Side-chain requirements of a minibinder against dynein light chain

A site built largely from β-strands poses a particular chemical problem. Its exposed backbone amides and carbonyls need hydrogen-bond partners in a precise geometry, while the neighbouring apolar, polar and charged side chains each need a compatible surface. Here the site belonged to dynein light chain from leotiomyceta, and the candidates were variants of a 92-residue minibinder. All structures and binding effects were computed rather than measured, and would require confirmation by experiment.

Target sequence: MADKSPETPLAREKLQGRVTTSHPKTPSLGNDAHTKINPRYTKAMPTSNKFATAQIKSADMTDDMQQESIEVAQEAMAKFTVEKDIAQHIKRTFDERKGPTWHCIVGRNFGSFVTHETKHFIYFYLGHCAILLFKTQ

Starting binder sequence: EEFLRSLDWIRAREESDGSVVFVNANGETWRLSPEVLRFEDPSDYREFRSILRNASRIDAVAVYEDKDGDRILVIYYEDASGELREFEARLR

This is the structural model for those sequences.
Amino acid sequence: MADKSPETPLAREKLQGRVTTSHPKTPSLGNDAHTKINPRYTKAMPTSNKFATAQIKSADMTDDMQQESIEVAQEAMAKFTVEKDIAQHIKRTFDERKGPTWHCIVGRNFGSFVTHETKHFIYFYLGHCAILLFKTQ
Amino acid sequence: EEFLRSLDWIRAREESDGSVVFVNANGETWRLSPEVLRFEDPSDYREFRSILRNASRIDAVAVYEDKDGDRILVIYYEDASGELREFEARLR
């Protein structure tokens, strides 16, 4: 049967970067994920920058969305200590704001191999945490 | 869309030494060695093998350490019926 969707070769170069990841399966433990989609900390005010600077390792994503990914990850890390809760917060926030289906992996000392929707992939570090966030379908 | 087509080209093969190699359409690979593939629960190993053989596509595979030092394998995949699934297993 014929493919009805136009096929565009986007972002294959980014995927070739041998993405490394980790994946936690995070239950939403004791937080109001739907009430926490808006970061309360200083999004208009650059208070003391107590988080490690984000180190983007690979991205196929608009600059605005990259910044949003980092901010949501910082919010999650300020609220949660268990990596699976951090990942779940990030995934759910992006599912709500950008539509499903997002996947998020948070951990350390990991490797991964992934495929993603064009313009919907980022892999970055905050401190010692590696964070992989990408959309499929 | 190109992305949907790319999802169809991630596949796995088992090597004679017990490694599993994930391969994409460009020939890029990621190998998990037998030392990594030591599952705490034998039923998780059986499920892992079943996913490799039966999934219609694999979206992601990762191995990571959590903060407690536990090693976790995770796979995001589409099963044979078209359902999007997540598999997680603890490694030794």

In the starting model, the binder's fifth strand ran alongside the target, with binder D59, V61, V63 and E65 forming backbone hydrogen bonds to target T115, F113, G111 and R108, respectively. Binder I10, F22, N24 and W30 gathered around target F113. Each step introduced one or more substitutions into the best design so far, termed the template, and was judged against it.

The first step, R to I at position 57 in the binder's fifth strand, was predicted to disfavor binding. The arginine had only grazed target Q137, yet the variant could not be placed reliably on the target. So marginal a contact did not explain the result, and the starting design remained the template.

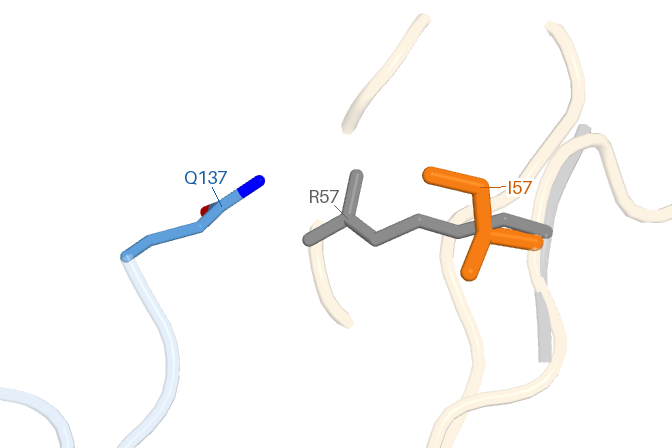
R to I at binder position 57 beside target Q137, with the old side chain in gray, the new one in orange and the target in blue. Each close-up shows one of several predicted models, with close polar atoms joined by dashes; the text goes by what most predictions agree on, which may be fewer bonds.

The second step combined I to T at position 10 with E to W at position 28, and predicted affinity diminished. Binder I10, in the second strand, had rested against target F113, V114 and T115, whereas E28, in the fourth, scarcely reached F113. No dependable binding geometry emerged, and the pair was dropped. A smaller, more polar threonine may have covered that surface poorly, although its effect could not be separated from that of the tryptophan.

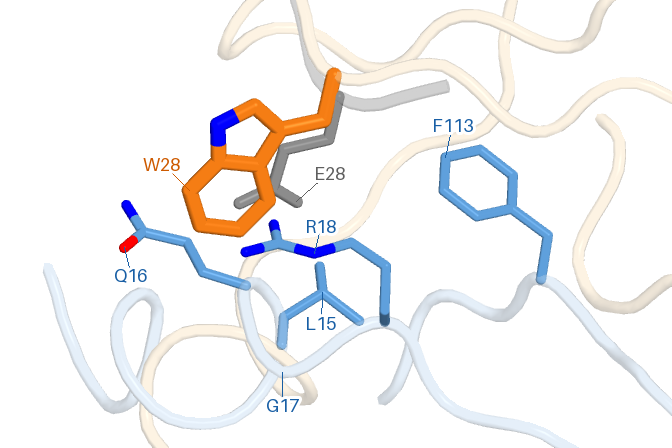
E to W at binder position 28, with target L15, Q16, G17, R18 and F113.

In terms of modelled binding, the variant with E to F at position 2 and W to G at position 9 was greatly improved. Binder E2 had lacked a stable partner, but F2 paired its backbone with target F110 and S112. Loop position 9 remained peripheral, brushing target R12 before and T115 afterwards. As the binder repositioned, its E1 hydrogen-bonded to target Y125, and its L4 paired with target S112 and lay against F113. The gain plausibly came from this pairing of the first strand, though neither substitution was isolated. Both entered the template.

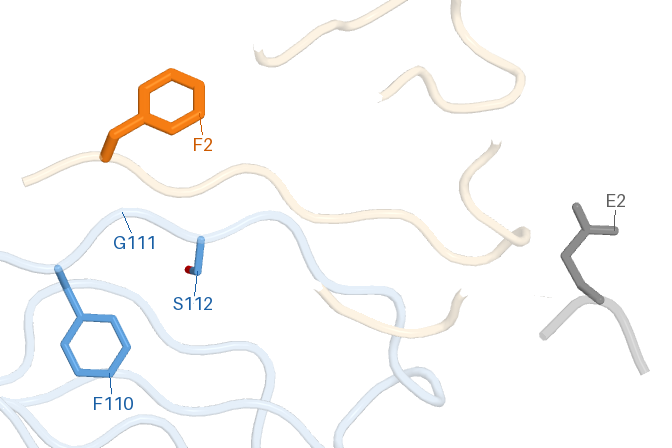
E to F at binder position 2, with target F110, G111 and S112.

With F to W at position 3, the binder was computed to engage the target far less strongly than the template did. The phenylalanine had nestled against target S112, F121 and Y123, while the tryptophan found no lasting contact. The binder shifted and lost the hydrogen bonds just acquired by its E1 and F2. The larger indole probably did not fit and dislodged the start of the strand, so F3 was kept.

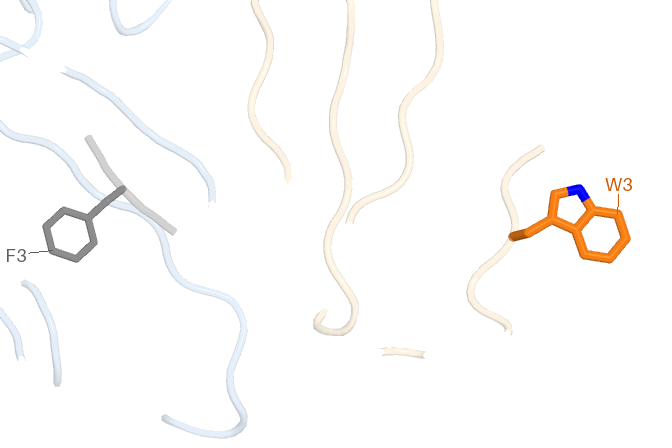
F to W at binder position 3, with no target residue near enough to be drawn.

According to the model, E to W at position 65 probably lowered affinity by a large margin. Tryptophan preserved the fifth strand's backbone bond to target R108 and added one to N109, but the glutamate's other hydrogen bond to N109 disappeared. A carboxylate presumably suited this polar, positively charged loop better than a bulky ring, and E65 stayed.

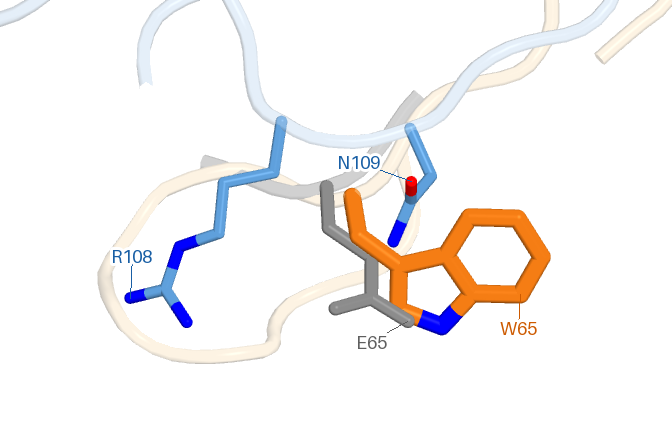
E to W at binder position 65, with target R108 and N109.

Carrying F to E at position 3, E to R at position 65 and E to I at position 88, the binder was severely impaired in predicted binding. No credible complex was obtained, and the set was discarded. The substitutions removed the ring that had met target F121 and Y123, introduced a positive charge where the template faced target R108, and deleted a seventh-strand carboxylate lying just within reach of target K84. Any of these could have contributed.

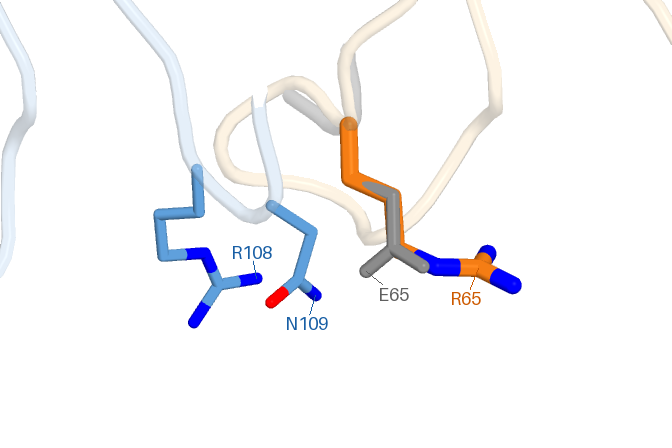
E to R at binder position 65, with target R108 and N109.

In the seventh step, Y to Q at position 76 was predicted to disfavor binding strongly. This sixth-strand tyrosine had covered target H103, I105 and F134, and without it the binder's placement became uncertain. Glutamine likely lacked the broad, flat surface needed to bury that patch. The template kept Y76.

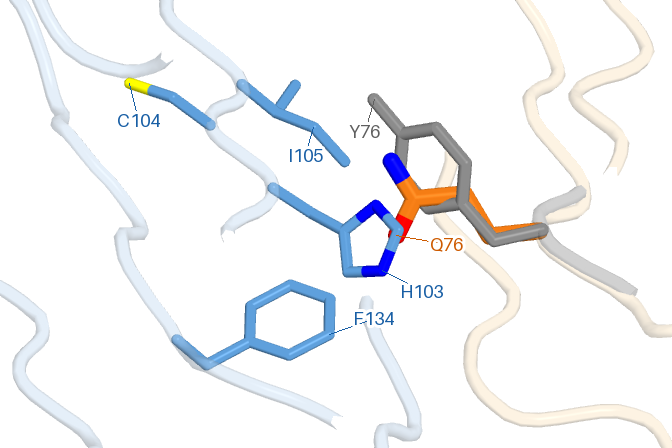
Y to Q at binder position 76, with target H103, C104, I105 and F134.

For E to R at position 78, further along the same strand, computed affinity improved over the template. The glutamate had made no persistent contact, whereas the arginine, in a shifted complex, hydrogen-bonded to the backbone of target Q137. A long, positively charged donor may have suited the end of the target chain better than an acid did. R78 was carried forward.

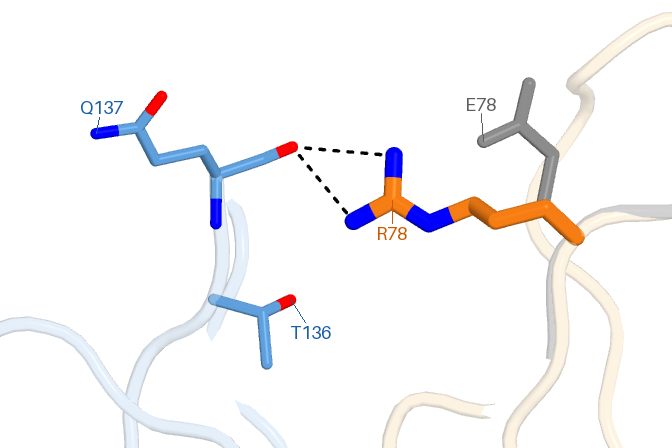
E to R at binder position 78, with target T136 and Q137.

Predicted binding was essentially unchanged for L to Q at position 4 together with N to W at position 24. Binder position 4 lost its backbone bonds to target S112 and V114 and its contact with F113, while W24, in the third strand, reached target V114 as well as F113. The binder moved, its R57 forming a salt bridge with target D32 and its E1 no longer resting on target Y123. Gains and losses may have cancelled, and neither substitution was adopted.

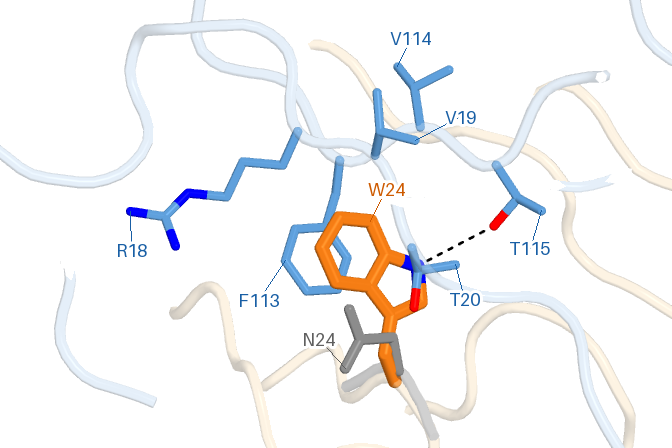
N to W at binder position 24, with target R18, V19, T20, F113, V114 and T115.

The variant with F to E at position 2 was expected to engage the target less strongly than the template. Restoring glutamate shifted the binder, removed the backbone bonds to target F110 and S112, and drew binder E1 off target Y123. This reversal isolated a contribution from F2, which was retained. Because its bonds had involved the main chain, phenylalanine may have acted by favoring an extended strand.

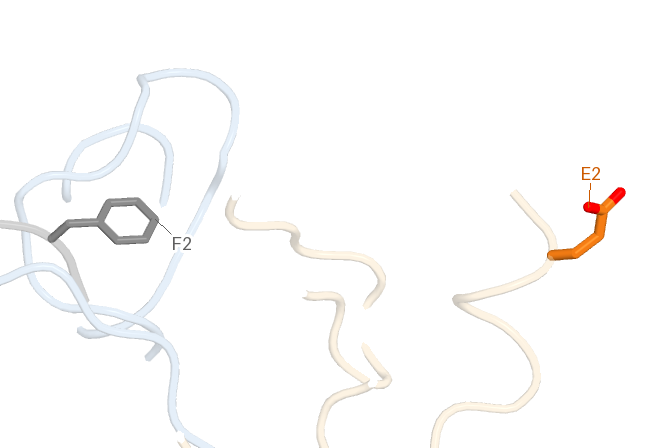
F to E at binder position 2, with no target residue within drawing distance.

The model indicated that W to I at position 30, in the fourth strand, probably lowered affinity. Tryptophan had spanned target G111, S112 and F113, but isoleucine reached only F113. Binder F2 settled against G111 and S112 in the altered complex, apparently without compensating. A flat ring seemed better suited than a branched chain to lying across this stretch, and the isoleucine was set aside.

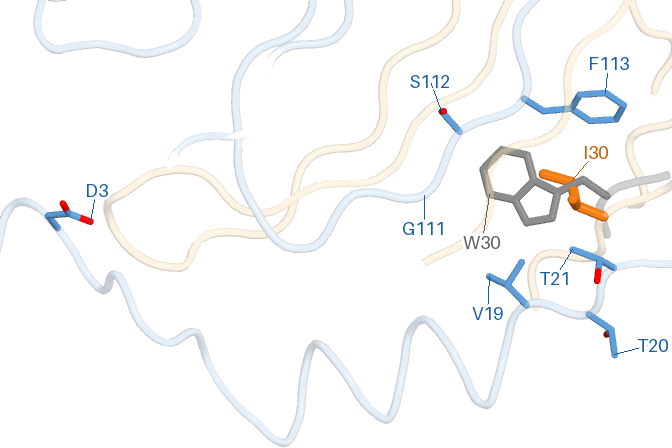
W to I at binder position 30, with nearby target residues including G111, S112 and F113.

Bearing K to Q at position 67, the binder surpassed the template in predicted binding. This loop residue already lay against target E83 and bonded to it through its own backbone. With some repositioning, glutamine kept those interactions, added hydrogen bonds to the backbone of target T81 and E83, and contacted V82. Its amide, both donor and acceptor, probably matched the exposed backbone better than lysine did, despite the acidic neighbour. Q67 joined the template.

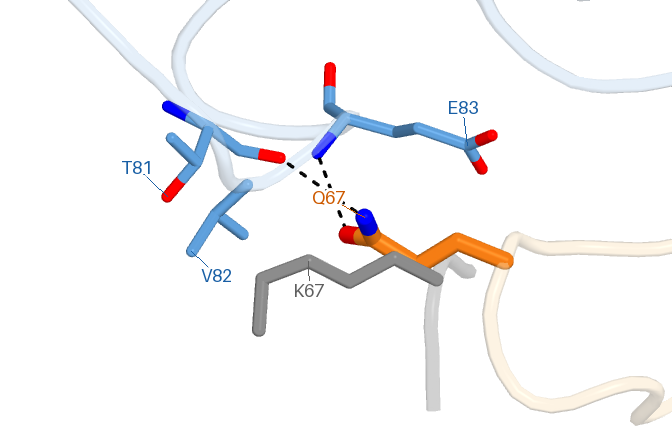
K to Q at binder position 67, with target T81, V82 and E83.

E to D at position 1 had a broadly neutral influence on modelled binding. The shorter acid kept the hydrogen bonds to target Y123 and Y125 and, as the binder shifted, exchanged packing against target N109 and F110 for a bond to the F110 backbone. Either carboxylate appeared able to serve the tyrosines, and E1 remained.

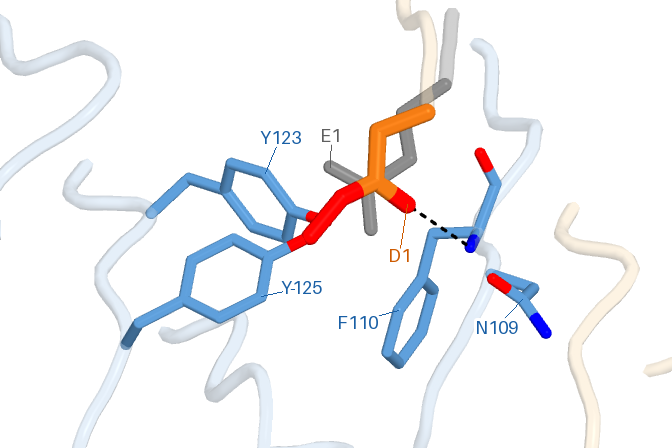
E to D at binder position 1, with target N109, F110, Y123 and Y125.

The fourteenth step combined D to S at position 8, W to Y at position 30 and A to I at position 62, and predicted affinity rose. Loop position 8 only skimmed target T115 in either form. Binder Y30 gave up contacts with target R18 and V19, but still covered G111 through F113 and hydrogen-bonded to the G111 backbone. In the fifth strand, A62 had touched only target S112, whereas I62 also reached I105, F110, V114, L132 and F134.

In the accompanying shift, binder V74 met target I105, while binder D59 and L84 left target T136 and H103, respectively. Filling a hydrophobic hollow with isoleucine was an attractive explanation, but no variant tested it alone. All three substitutions passed into the template.

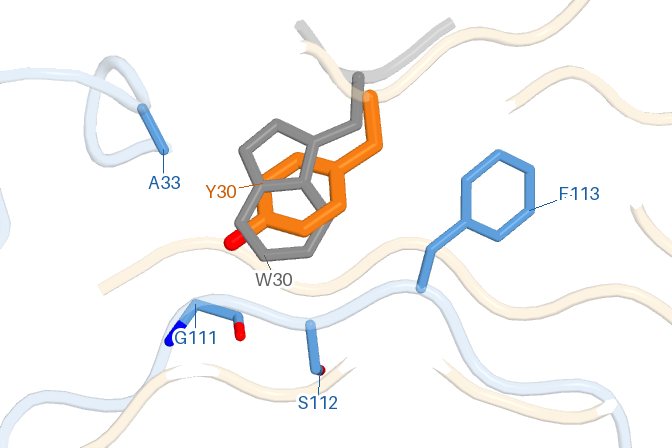
W to Y at binder position 30, with target A33, G111, S112 and F113.

In computed binding, the variant with V to L at position 61 and Y to D at position 64 was greatly impaired. Binder V61 had paired with the backbone of target F113, and Y64 had lain over target I105, G107 and F110. The variant had no well-defined placement and was rejected. Burying a charge on that apolar surface would be costly, and leucine favors strands less than valine does, so either change could have been responsible.

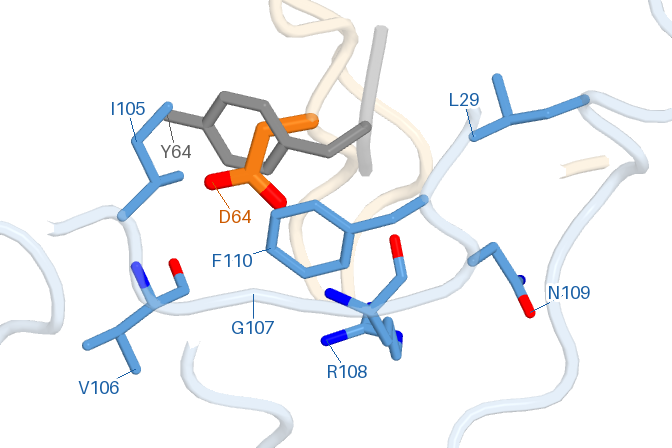
Y to D at binder position 64, with nearby target residues including I105, G107 and F110.

With D to I at position 59, the binder was predicted to engage the target about as strongly as the template did. Its backbone bonds to target T115 persisted, and the isoleucine touched T136. In the adjusted complex, binder Y76 gained contact with target I105 and binder F3 lost contact with target F110. Position 59 seemed to work mainly through its main chain, and D59 was left in place.

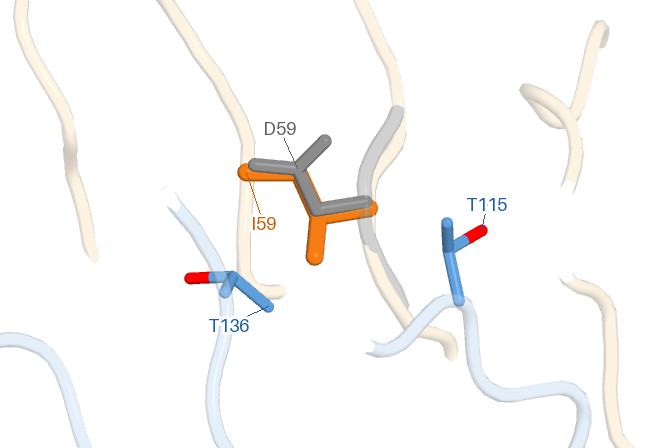
D to I at binder position 59, with target T115 and T136.

By the model's estimate, D to N at position 59 with Y to M at position 64 probably lowered affinity. Binder N59 kept the bonds to target T115 and reached T136, while M64 contacted target I105 and F110 but no longer G107. The binder shifted, gaining contacts that included hydrogen bonds to target H116 and N109, but its E1 and Q67 lost packing against target N109 and V82, respectively. Since position 59 had tolerated isoleucine, loss of the ring was the likelier, though unproven, cause. The template stood.

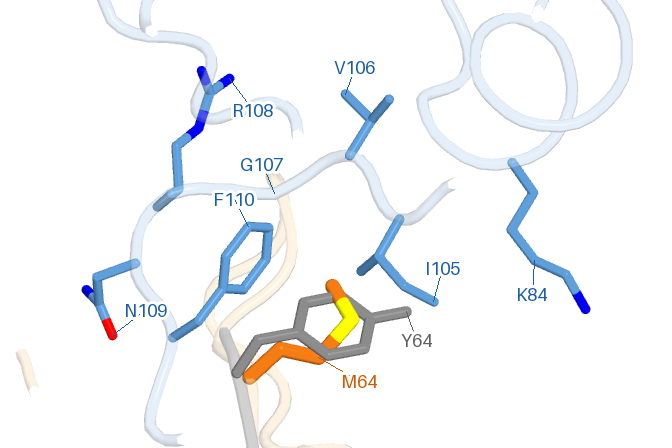
Y to M at binder position 64, with nearby target residues including K84, I105, G107 and F110.

Carrying F to E at position 2, D to I at position 59 and Q to D at position 67, the binder roughly matched the template in predicted binding. Position 2 again lost its backbone pairing, and binder E1 parted from target N109 and Y123. Binder I59 behaved as before, while D67 bonded to target E83 at the price of bringing like charges together. The repositioned binder made new contacts from its N24, E28 and T29 to target H34, F113 and K36, respectively. These may have offset the losses, but the contacts did not fully explain the outcome. The set was not adopted.

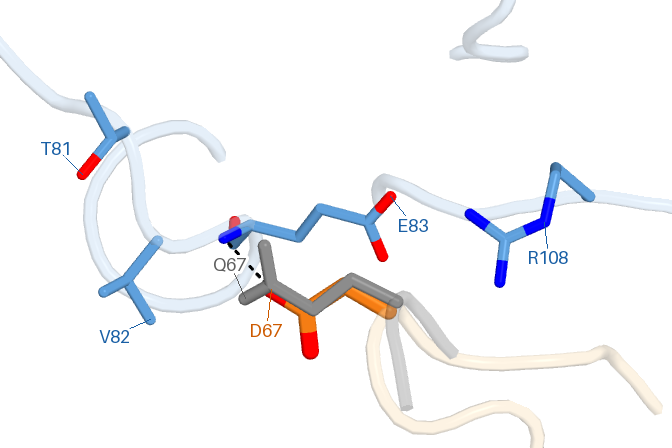
Q to D at binder position 67, with target T81, V82, E83 and R108.

E to Q at position 1 with Y to F at position 30 had little net influence on predicted binding. In a shifted complex, binder Q1 only brushed target F110 and Y123, and F30 lost the hydrogen bond to target G111 while still covering G111 through F113. This suggested that the ring mattered more than its hydroxyl, and that the bonds made by binder E1 were dispensable. The template was unchanged.

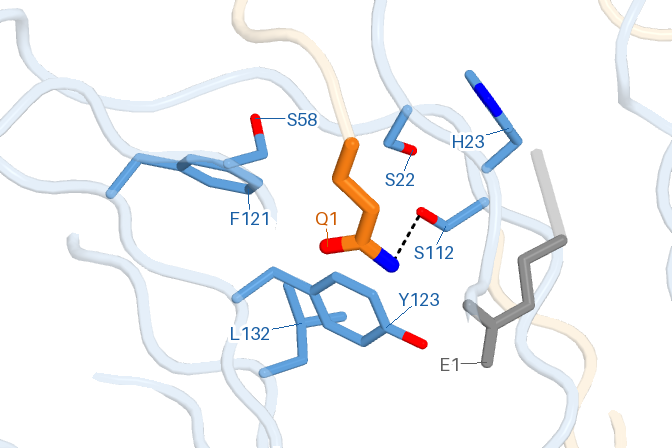
E to Q at binder position 1, with nearby target residues including S112, F121, Y123 and L132.

The best design overall was that of the fourteenth step, which ranked far above the start in predicted binding. It carried F2, S8, G9, Y30, I62, Q67 and R78, and its interface was modelled with confidence.

Final binder sequence: EFFLRSLSGIRAREESDGSVVFVNANGETYRLSPEVLRFEDPSDYREFRSILRNASRIDAVIVYEDQDGDRILVIYYRDASGELREFEARLR

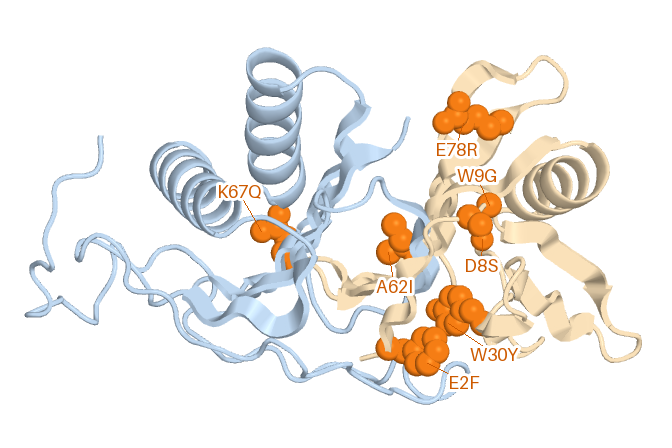
The whole final complex, with the target in pale blue, the binder in pale orange and the side chains that differ from the start as orange spheres.

Taken together, the predictions favored a binder that paired both its first and fifth strands with the target segment from R108 to H116, through binder positions 2, 4 and 6 and positions 59, 61, 63 and 65. On that framework they favored phenylalanine at position 2, phenylalanine at position 3 against target Y123, an aromatic ring at position 30 across target G111 to F113, and tyrosine at position 76 over target H103 and F134. Isoleucine at position 62 and tyrosine at position 64 appeared to suit the apolar surface around target I105 and F110, although that evidence, like the evidence for glycine at position 9, came only from combined substitutions.

At the polar margins, the predictions favored glutamate at binder position 65 beside target R108 and N109, glutamine at position 67 against the backbone of target T81 and E83, and arginine at position 78, although its bond to target Q137 was absent from the final interface. Binder positions 1 and 59 were permissive. The models argued against tryptophan at positions 3 and 65, against replacing the rings at positions 30, 76 and probably 64 with the non-aromatic residues tried, and against glutamate at position 2 as a lone substitution.